# Minibinder substitutions against 3-dehydroquinate dehydratase

The target is 3-dehydroquinate dehydratase from *Methanococcus maripaludis*.

Target sequence: MICIPVIDENVSDAINSAKEALKYGDIVEFRVDLLNDVTFEDIEKFSKIPSILTIRAEWEGGAWKKSDNERIELLKYAIKNNAKFIDIELKEERNLELVKYRNEIGSKTKIIVSYHDFEKTPEIDELIDVVEKELKIGDIAKFATFAHSKEDTLKILNLMNKYSGKIIAIGMGESGKLTRILGLDFGSILTFASMEGKASAPGQVDVKKLKEILELIE

Starting binder: GVDELLDRFEEEIDEIQARYDKDDEEESERALRDLLRLYRRFRRRTRGVSSDPRIERRIAEVRSRMRRAILRSLIRAGGDPFPIIEEVAAARR

Backbone model:
Amino acid sequence: MICIPVIDENVSDAINSAKEALKYGDIVEFRVDLLNDVTFEDIEKFSKIPSILTIRAEWEGGAWKKSDNERIELLKYAIKNNAKFIDIELKEERNLELVKYRNEIGSKTKIIVSYHDFEKTPEIDELIDVVEKELKIGDIAKFATFAHSKEDTLKILNLMNKYSGKIIAIGMGESGKLTRILGLDFGSILTFASMEGKASAPGQVDVKKLKEILELIE
Amino acid sequence: GVDELLDRFEEEIDEIQARYDKDDEEESERALRDLLRLYRRFRRRTRGVSSDPRIERRIAEVRSRMRRAILRSLIRAGGDPFPIIEEVAAARR
């Protein structure tokens, strides 16, 4: 799947951006933490769109400024409304609470457990430990780490192959672009691509260019 | 059948790996290019070809073998692999 991040600051713009993005991608990621304000009704609207609902914690590089409890309650509401995916951090102490809630109400929501390193790509054994912990908690493991070299990028691709169909892995930055182009072929469930001028992370590839490359390889 | 198709793909992996000196950067770039073209043919020829679990497992094993060969060639190649990937992506049959 090609996922397109939606980074708008108000709900109306975010919904319009999602409609445009879905002409090119398969799914959007709503960065709910980037909205100036959000209500439970807004979460319901987002949950009806093919999407990942992400309320990124400040301590994991996001912009969420309200309480962690409110963040968790909004994600529970997304689960209640059968959002396709939610994203919750490996470091979030209440992540198992979300999984338990999903199971108790019989929601169809898939839970992505995520880890970010904005400075480097850790050693392969450390990343394996992260992925194994994430898969013990949620349905899909995710990591995004900053790639400084070809070696970092190949390490990430190798892990996609190892966990094919259970993982989302991204090399951030220019050195990591190969992970975004080849990720789906190596077993990553999705890859992030941007609408023109709307990248949400370093090294994101334009969605139109990515689609051209993927179609020609096929 | 599909087993014979997969046998031929495995033979082509072996042929590419034997053709090029793995310790030479330019030859590793040529190997990478040939492996990417082979991988594209493999994906096209094996998509939805069988629902038999044994055949599906074998397809996954050959795919994993191709991916490892690609990764080894990427490691050994001397230059930026992005132009090679774009070249293969742009080429029409």

All structures here are predicted, and every change in binding is a computational judgment of those structures, not a measurement.

## Step 1: R43K, L71I, I75L

With R43K, L71I and I75L, the binder is predicted to bind far better. The start has no reliable placement, but now binder K43 forms a salt bridge with target D185 and lies against I217 and E218. On binder helix 3, I71 meets target L154, L157, N158 and F186, while L75 also covers L154. Burying this largely hydrophobic patch plausibly helps, though no substitution can be credited alone. All three carry forward as the current lead.

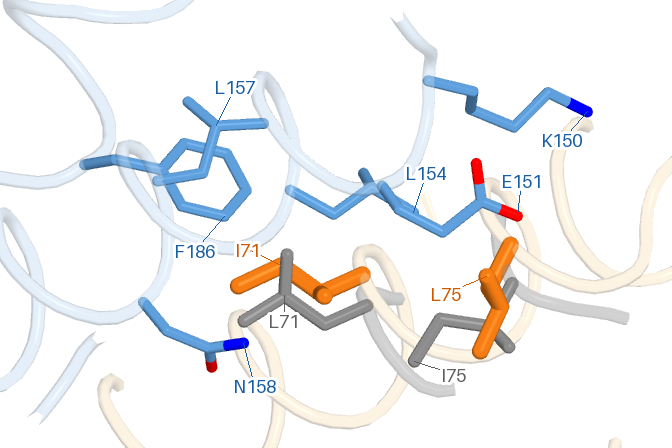
L71I and I75L near target L154, L157 and F186, with old side chains gray, new ones orange and target residues blue. Each close-up shows one of several predicted models, with close polar atoms joined by dashes; only those that persist from model to model count as bonds in the text.

## Step 2: Y39D, L75Y, R92K

Together, Y39D, L75Y and R92K are predicted to be neutral, so the lead stands. Binder position 39 trades a hydrogen bond to the backbone of target D185 for a like charge beside it, perhaps offset by a new salt bridge from binder R63 to D185. Binder Y75 adds contact with target E151, and K92 with target E218.

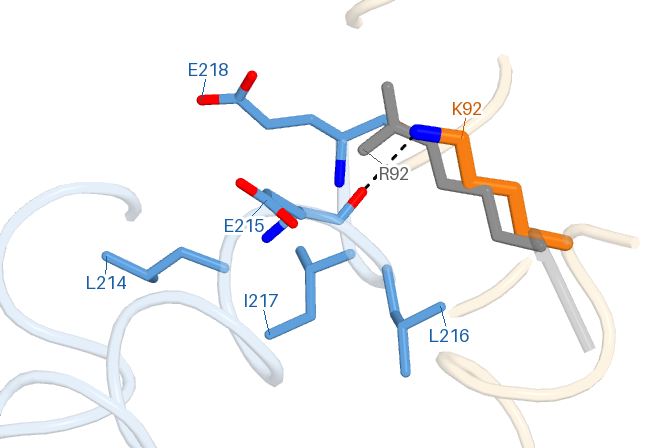
R92K beside target E215, L216 and E218.

## Step 3: L75V, F82L

The L75V and F82L variant scores level with the current lead and is set aside. Binder V75 still reaches target L154, while L82 keeps target I181 but gives up K177 and L178. Smaller hydrophobic side chains seem tolerable in this pairing.

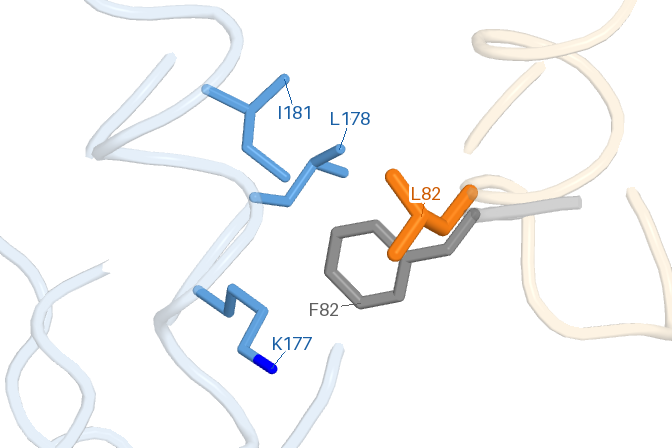
F82L with target K177, L178 and I181.

## Step 4: I71L, L74M

I71L with L74M comes out ahead in the prediction and becomes the current lead. The restored binder L71 holds target L157, N158 and F186 but leaves L154. Binder M74 keeps target L154 and a backbone hydrogen bond to K150, losing L178. The backbone of binder G79 now bonds to K150 too, so a better-seated loop may outweigh the lost packing.

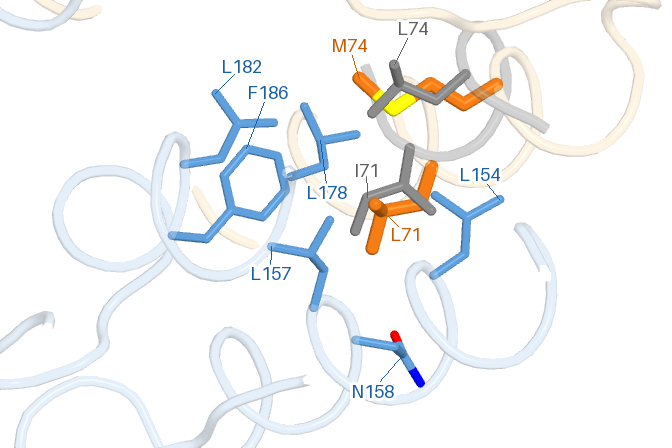
I71L and L74M among target L154, L157, L178 and F186.

## Step 5: R67Y, M74V

Combining R67Y and M74V ranks far worse, and the binder no longer docks convincingly. In the lead, R67 hydrogen-bonds to target N161, S164 and the backbone of D185 and F186. Tyrosine is unlikely to reproduce that network, though the short, branched V74 may share the blame.

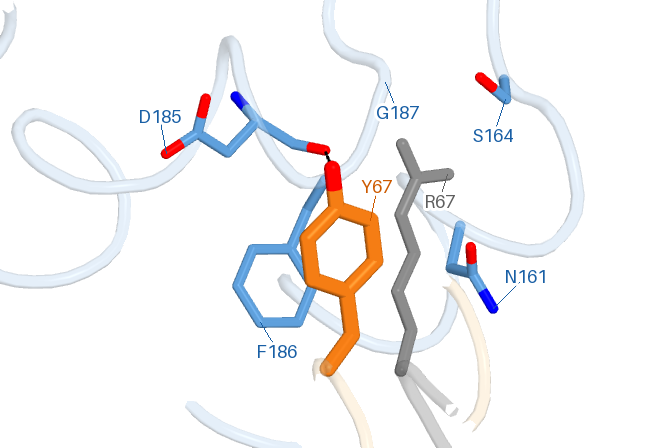
R67Y near target N161, S164, D185 and F186.

## Step 6: G48S, V49A, L71Y

A design carrying G48S, V49A and L71Y scores below the current lead. Neither loop position steadily touches the target, before or after. The binder shifts, with Y71 meeting target L182, D185 and F186 and leaving L157 and N158, while binder Y39 and K43 lose their bonds to D185. The ring may be too large for the leucine's site.

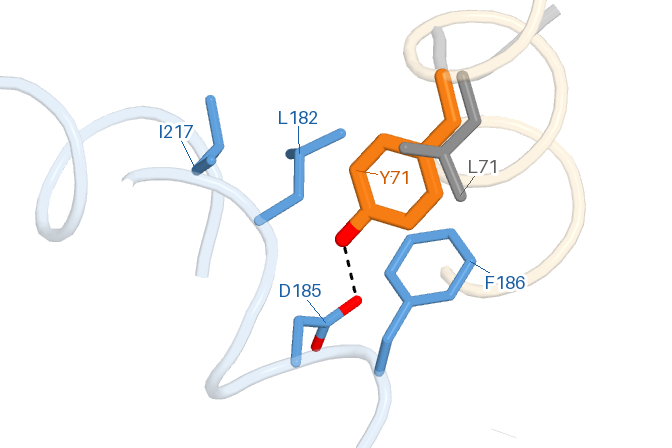
L71Y near target L182, D185 and F186, with the old binder overlaid on the new pose.

## Step 7: M74I, L75Q, A77Y

M74I, L75Q and A77Y leave predicted binding about the same and are not kept. Binder I74 and Q75 both retain target L154, the former gaining L178 and the latter losing E151. Position 77 bonds to target K150 through its backbone, which may explain why it accepts a much larger side chain.

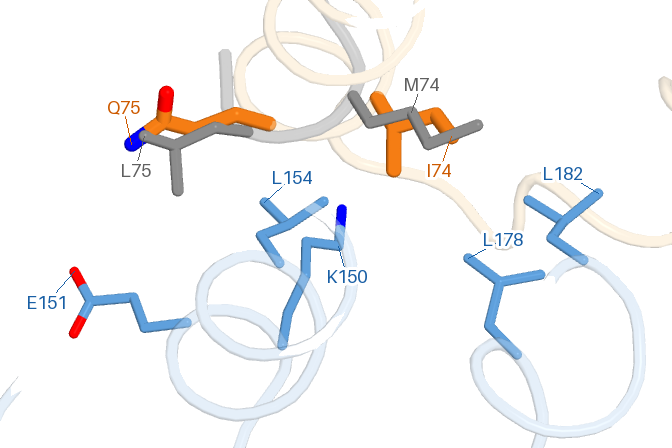
M74I and L75Q beside target K150, E151, L154 and L178.

## Step 8: Y39F, L71I, A89G

The set Y39F, L71I and A89G is predicted to be deleterious. The binder sits differently: F39 moves from target D185 to L216, I217 and E218, and binder I71 lies against target L182 and F186. Binder G89 loses alanine's contact with target L216 and I217. Glycine could also loosen helix 4, but this step cannot separate the causes.

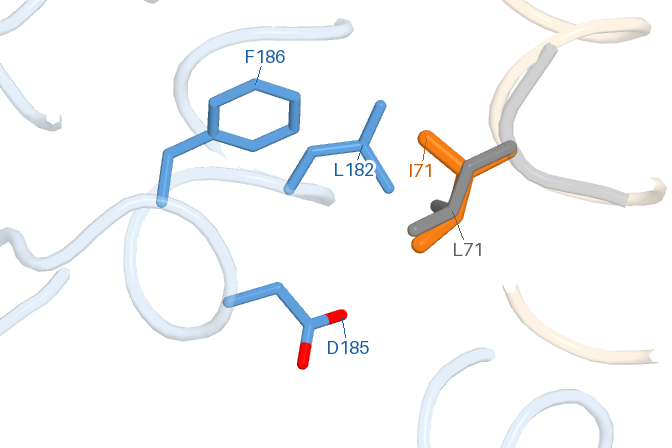
L71I near target L182, D185 and F186, with the old binder superposed on the new pose.

## Step 9: Q17A, R40M, A90R

With Q17A, R40M and A90R, the design ranks better, and all three enter the current lead. None of these positions had a steady target contact before. Binder M40 now rests against target I217 and binder R90 against target L216, while A17 makes no steady contact. The gain plausibly comes from long side chains covering the target's hydrophobic C-terminal end.

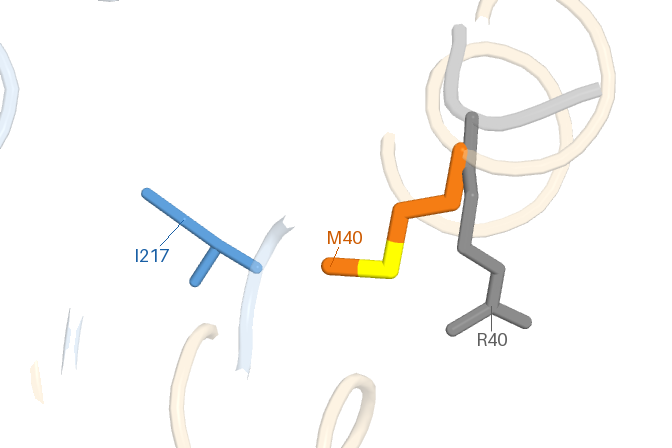
R40M beside target I217.

## Step 10: Y39F, I85V

Y39F plus I85V ties with the current lead in the prediction, so the lead stays. Binder F39 still leans on target D185 without the hydrogen bond, suggesting that the hydroxyl is dispensable. Binder V85 keeps target L182 and adds L178.

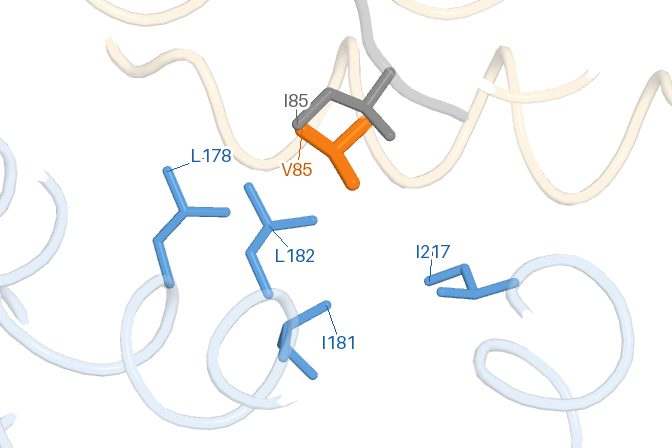
I85V among target L178, I181 and L182.

## Step 11: K43Y, R67V, F82L

After K43Y, R67V and F82L, the design is predicted to bind far worse, with no dependable placement. It lacks both the lysine that paired with target D185 and the arginine that bonded to target N161. Since F82L is tolerated in step 3, those losses are the likelier cause.

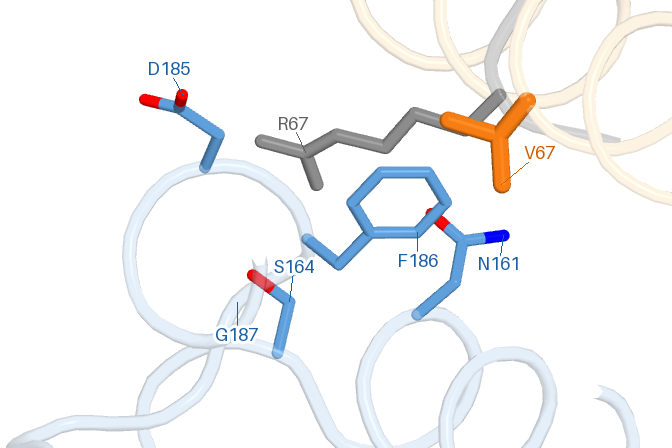
R67V near target N161, D185 and F186.

## Step 12: D23G, Y39F, L75W

The prediction is essentially unmoved by D23G, Y39F and L75W together, and the lead is retained. Binder position 23 has no steady contact either way, and F39 again stays against target D185. Binder W75 keeps target L154 but loses E151, so its extra bulk seems to buy nothing.

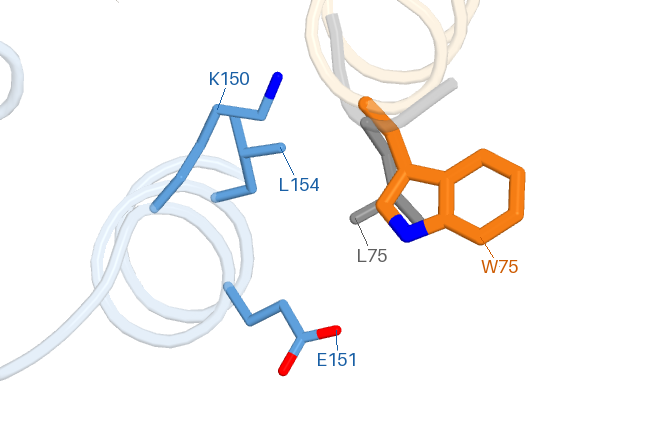
L75W beside target K150, E151 and L154.

## Step 13: Y39F, L71I

Y39F and L71I rank about even with the current lead and are not adopted. Binder F39 remains on target D185, and I71 adds target L154 to leucine's contacts. This points to A89G as the liability in step 8, although the lead has changed in between.

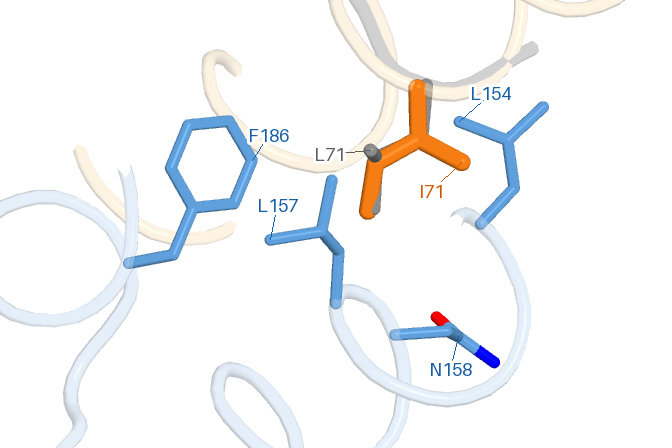
L71I with target L154, L157, N158 and F186.

## Step 14: R67V, P81I, R90F

R67V, P81I and R90F come out far behind in the prediction. All three keep their packing partners, but binder V67 loses arginine's hydrogen bonds to target N161 and the D185 backbone. Binder Y39, S64 and G79 also lose hydrogen bonds. The polar network looks important, though replacing proline may also disturb the neighbouring loop.

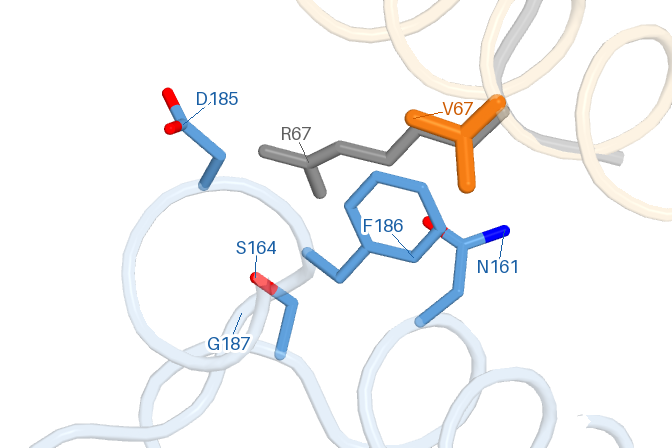
R67V beside target N161, S164, D185 and F186.

## Step 15: A77G, F82I

Pairing A77G with F82I is predicted to bind worse. Binder I82 keeps target I181 but exchanges L178 and I213 for K177. Binder G77 preserves its backbone bond to target K150, yet G79 loses its own and P81 leaves target K150 and L178. A more flexible loop or the branched isoleucine could be unseating this corner.

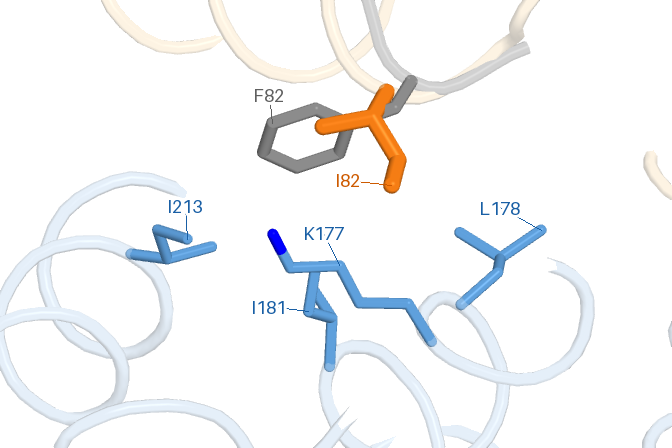
F82I among target K177, L178, I181 and I213.

## Step 16: Y39H, I85H

The Y39H and I85H variant scores far below the current lead, and its placement is uncertain. Binder I85 had rested on target L182, where a polar imidazole probably fits poorly. Position 39 has tolerated even aspartate beside target D185, so suspicion falls mainly on I85H.

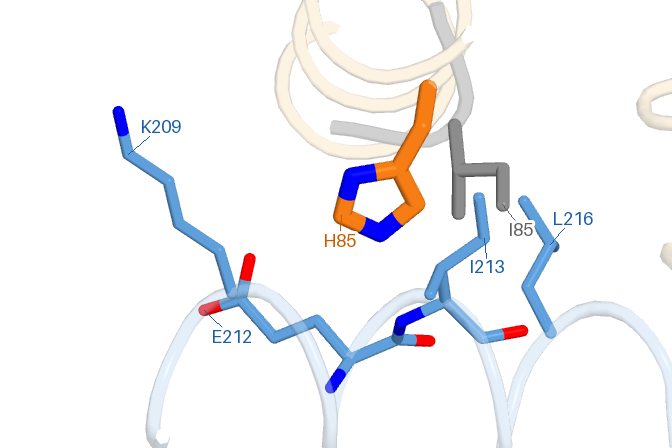
I85H near target K209, E212, I213 and L216, with the old binder overlaid on the new pose.

## Step 17: Y39D, M74W, R92Y

Y39D, M74W and R92Y are predicted to be strongly deleterious. Binder W74 spreads across target K150, L154, L157 and L178, while binder A77 and G79 lose their bonds to K150, perhaps crowded out. Binder Y92 drops arginine's hydrogen bonds to the backbone of target L216 and E218. D39 again faces a like charge at target D185, although that is tolerated in step 2.

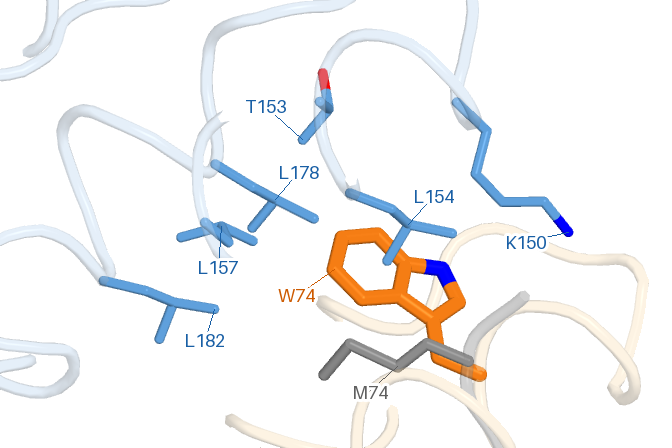
M74W among target K150, L154, L157 and L178.

## Step 18: R47Y, M74Y, P81E

With R47Y, M74Y and P81E, the design ranks far worse and finds no convincing binding mode. Binder R47 only grazed target E218, whereas M74 and P81 sat against target K150 and, respectively, L154 and L178. A bulky ring or a carboxylate beside those leucines could be responsible.

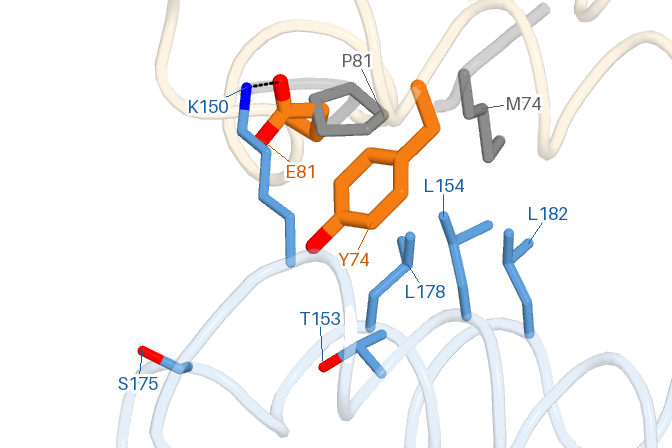
M74Y and P81E near target K150, L154 and L178.

## The final design and what the target wants

The best design is the lead from step 9, predicted to bind far better than the start, with a confidently modelled interface. It carries Q17A, R40M, R43K, L74M, I75L and A90R.

Final binder: GVDELLDRFEEEIDEIAARYDKDDEEESERALRDLLRLYMRFKRRTRGVSSDPRIERRIAEVRSRMRRAILRSMLRAGGDPFPIIEEVARARR

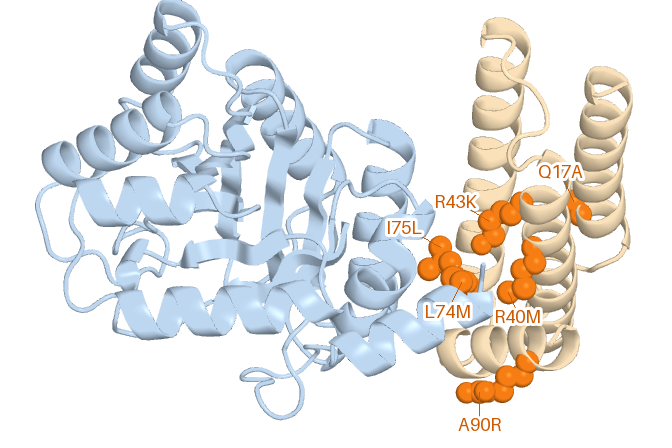
The final complex, with the target pale blue, the binder pale orange and side chains changed from the start as orange spheres.

The predictions favor hydrophobic packing bordered by polar anchors, though every substitution was tested in company, so individual roles are inferred. Keep binder K43 paired with target D185, and binder R67 bonded to target N161 and the D185 backbone. Every design lacking R67 ranks far worse.

Over target L154, L157 and F186, the predictions favor medium aliphatic side chains: leucine or isoleucine at binder 71, and methionine or isoleucine at 74. The following loop should offer its backbone to target K150, with P81 retained. Along target L178, I181 and L182, phenylalanine or leucine suits binder 82, and isoleucine or valine suits 85. Binder M40, A89 and R90 cover target L216 and I217, while arginine or lysine at 92 bonds to the nearby target backbone.

Binder 75 is permissive, and 39 appears not to need its hydroxyl. The predictions argue against aromatics at 71 or 74, polar replacements at 81 or 85, and, more tentatively, glycine at 89 or the A77G and F82I pair.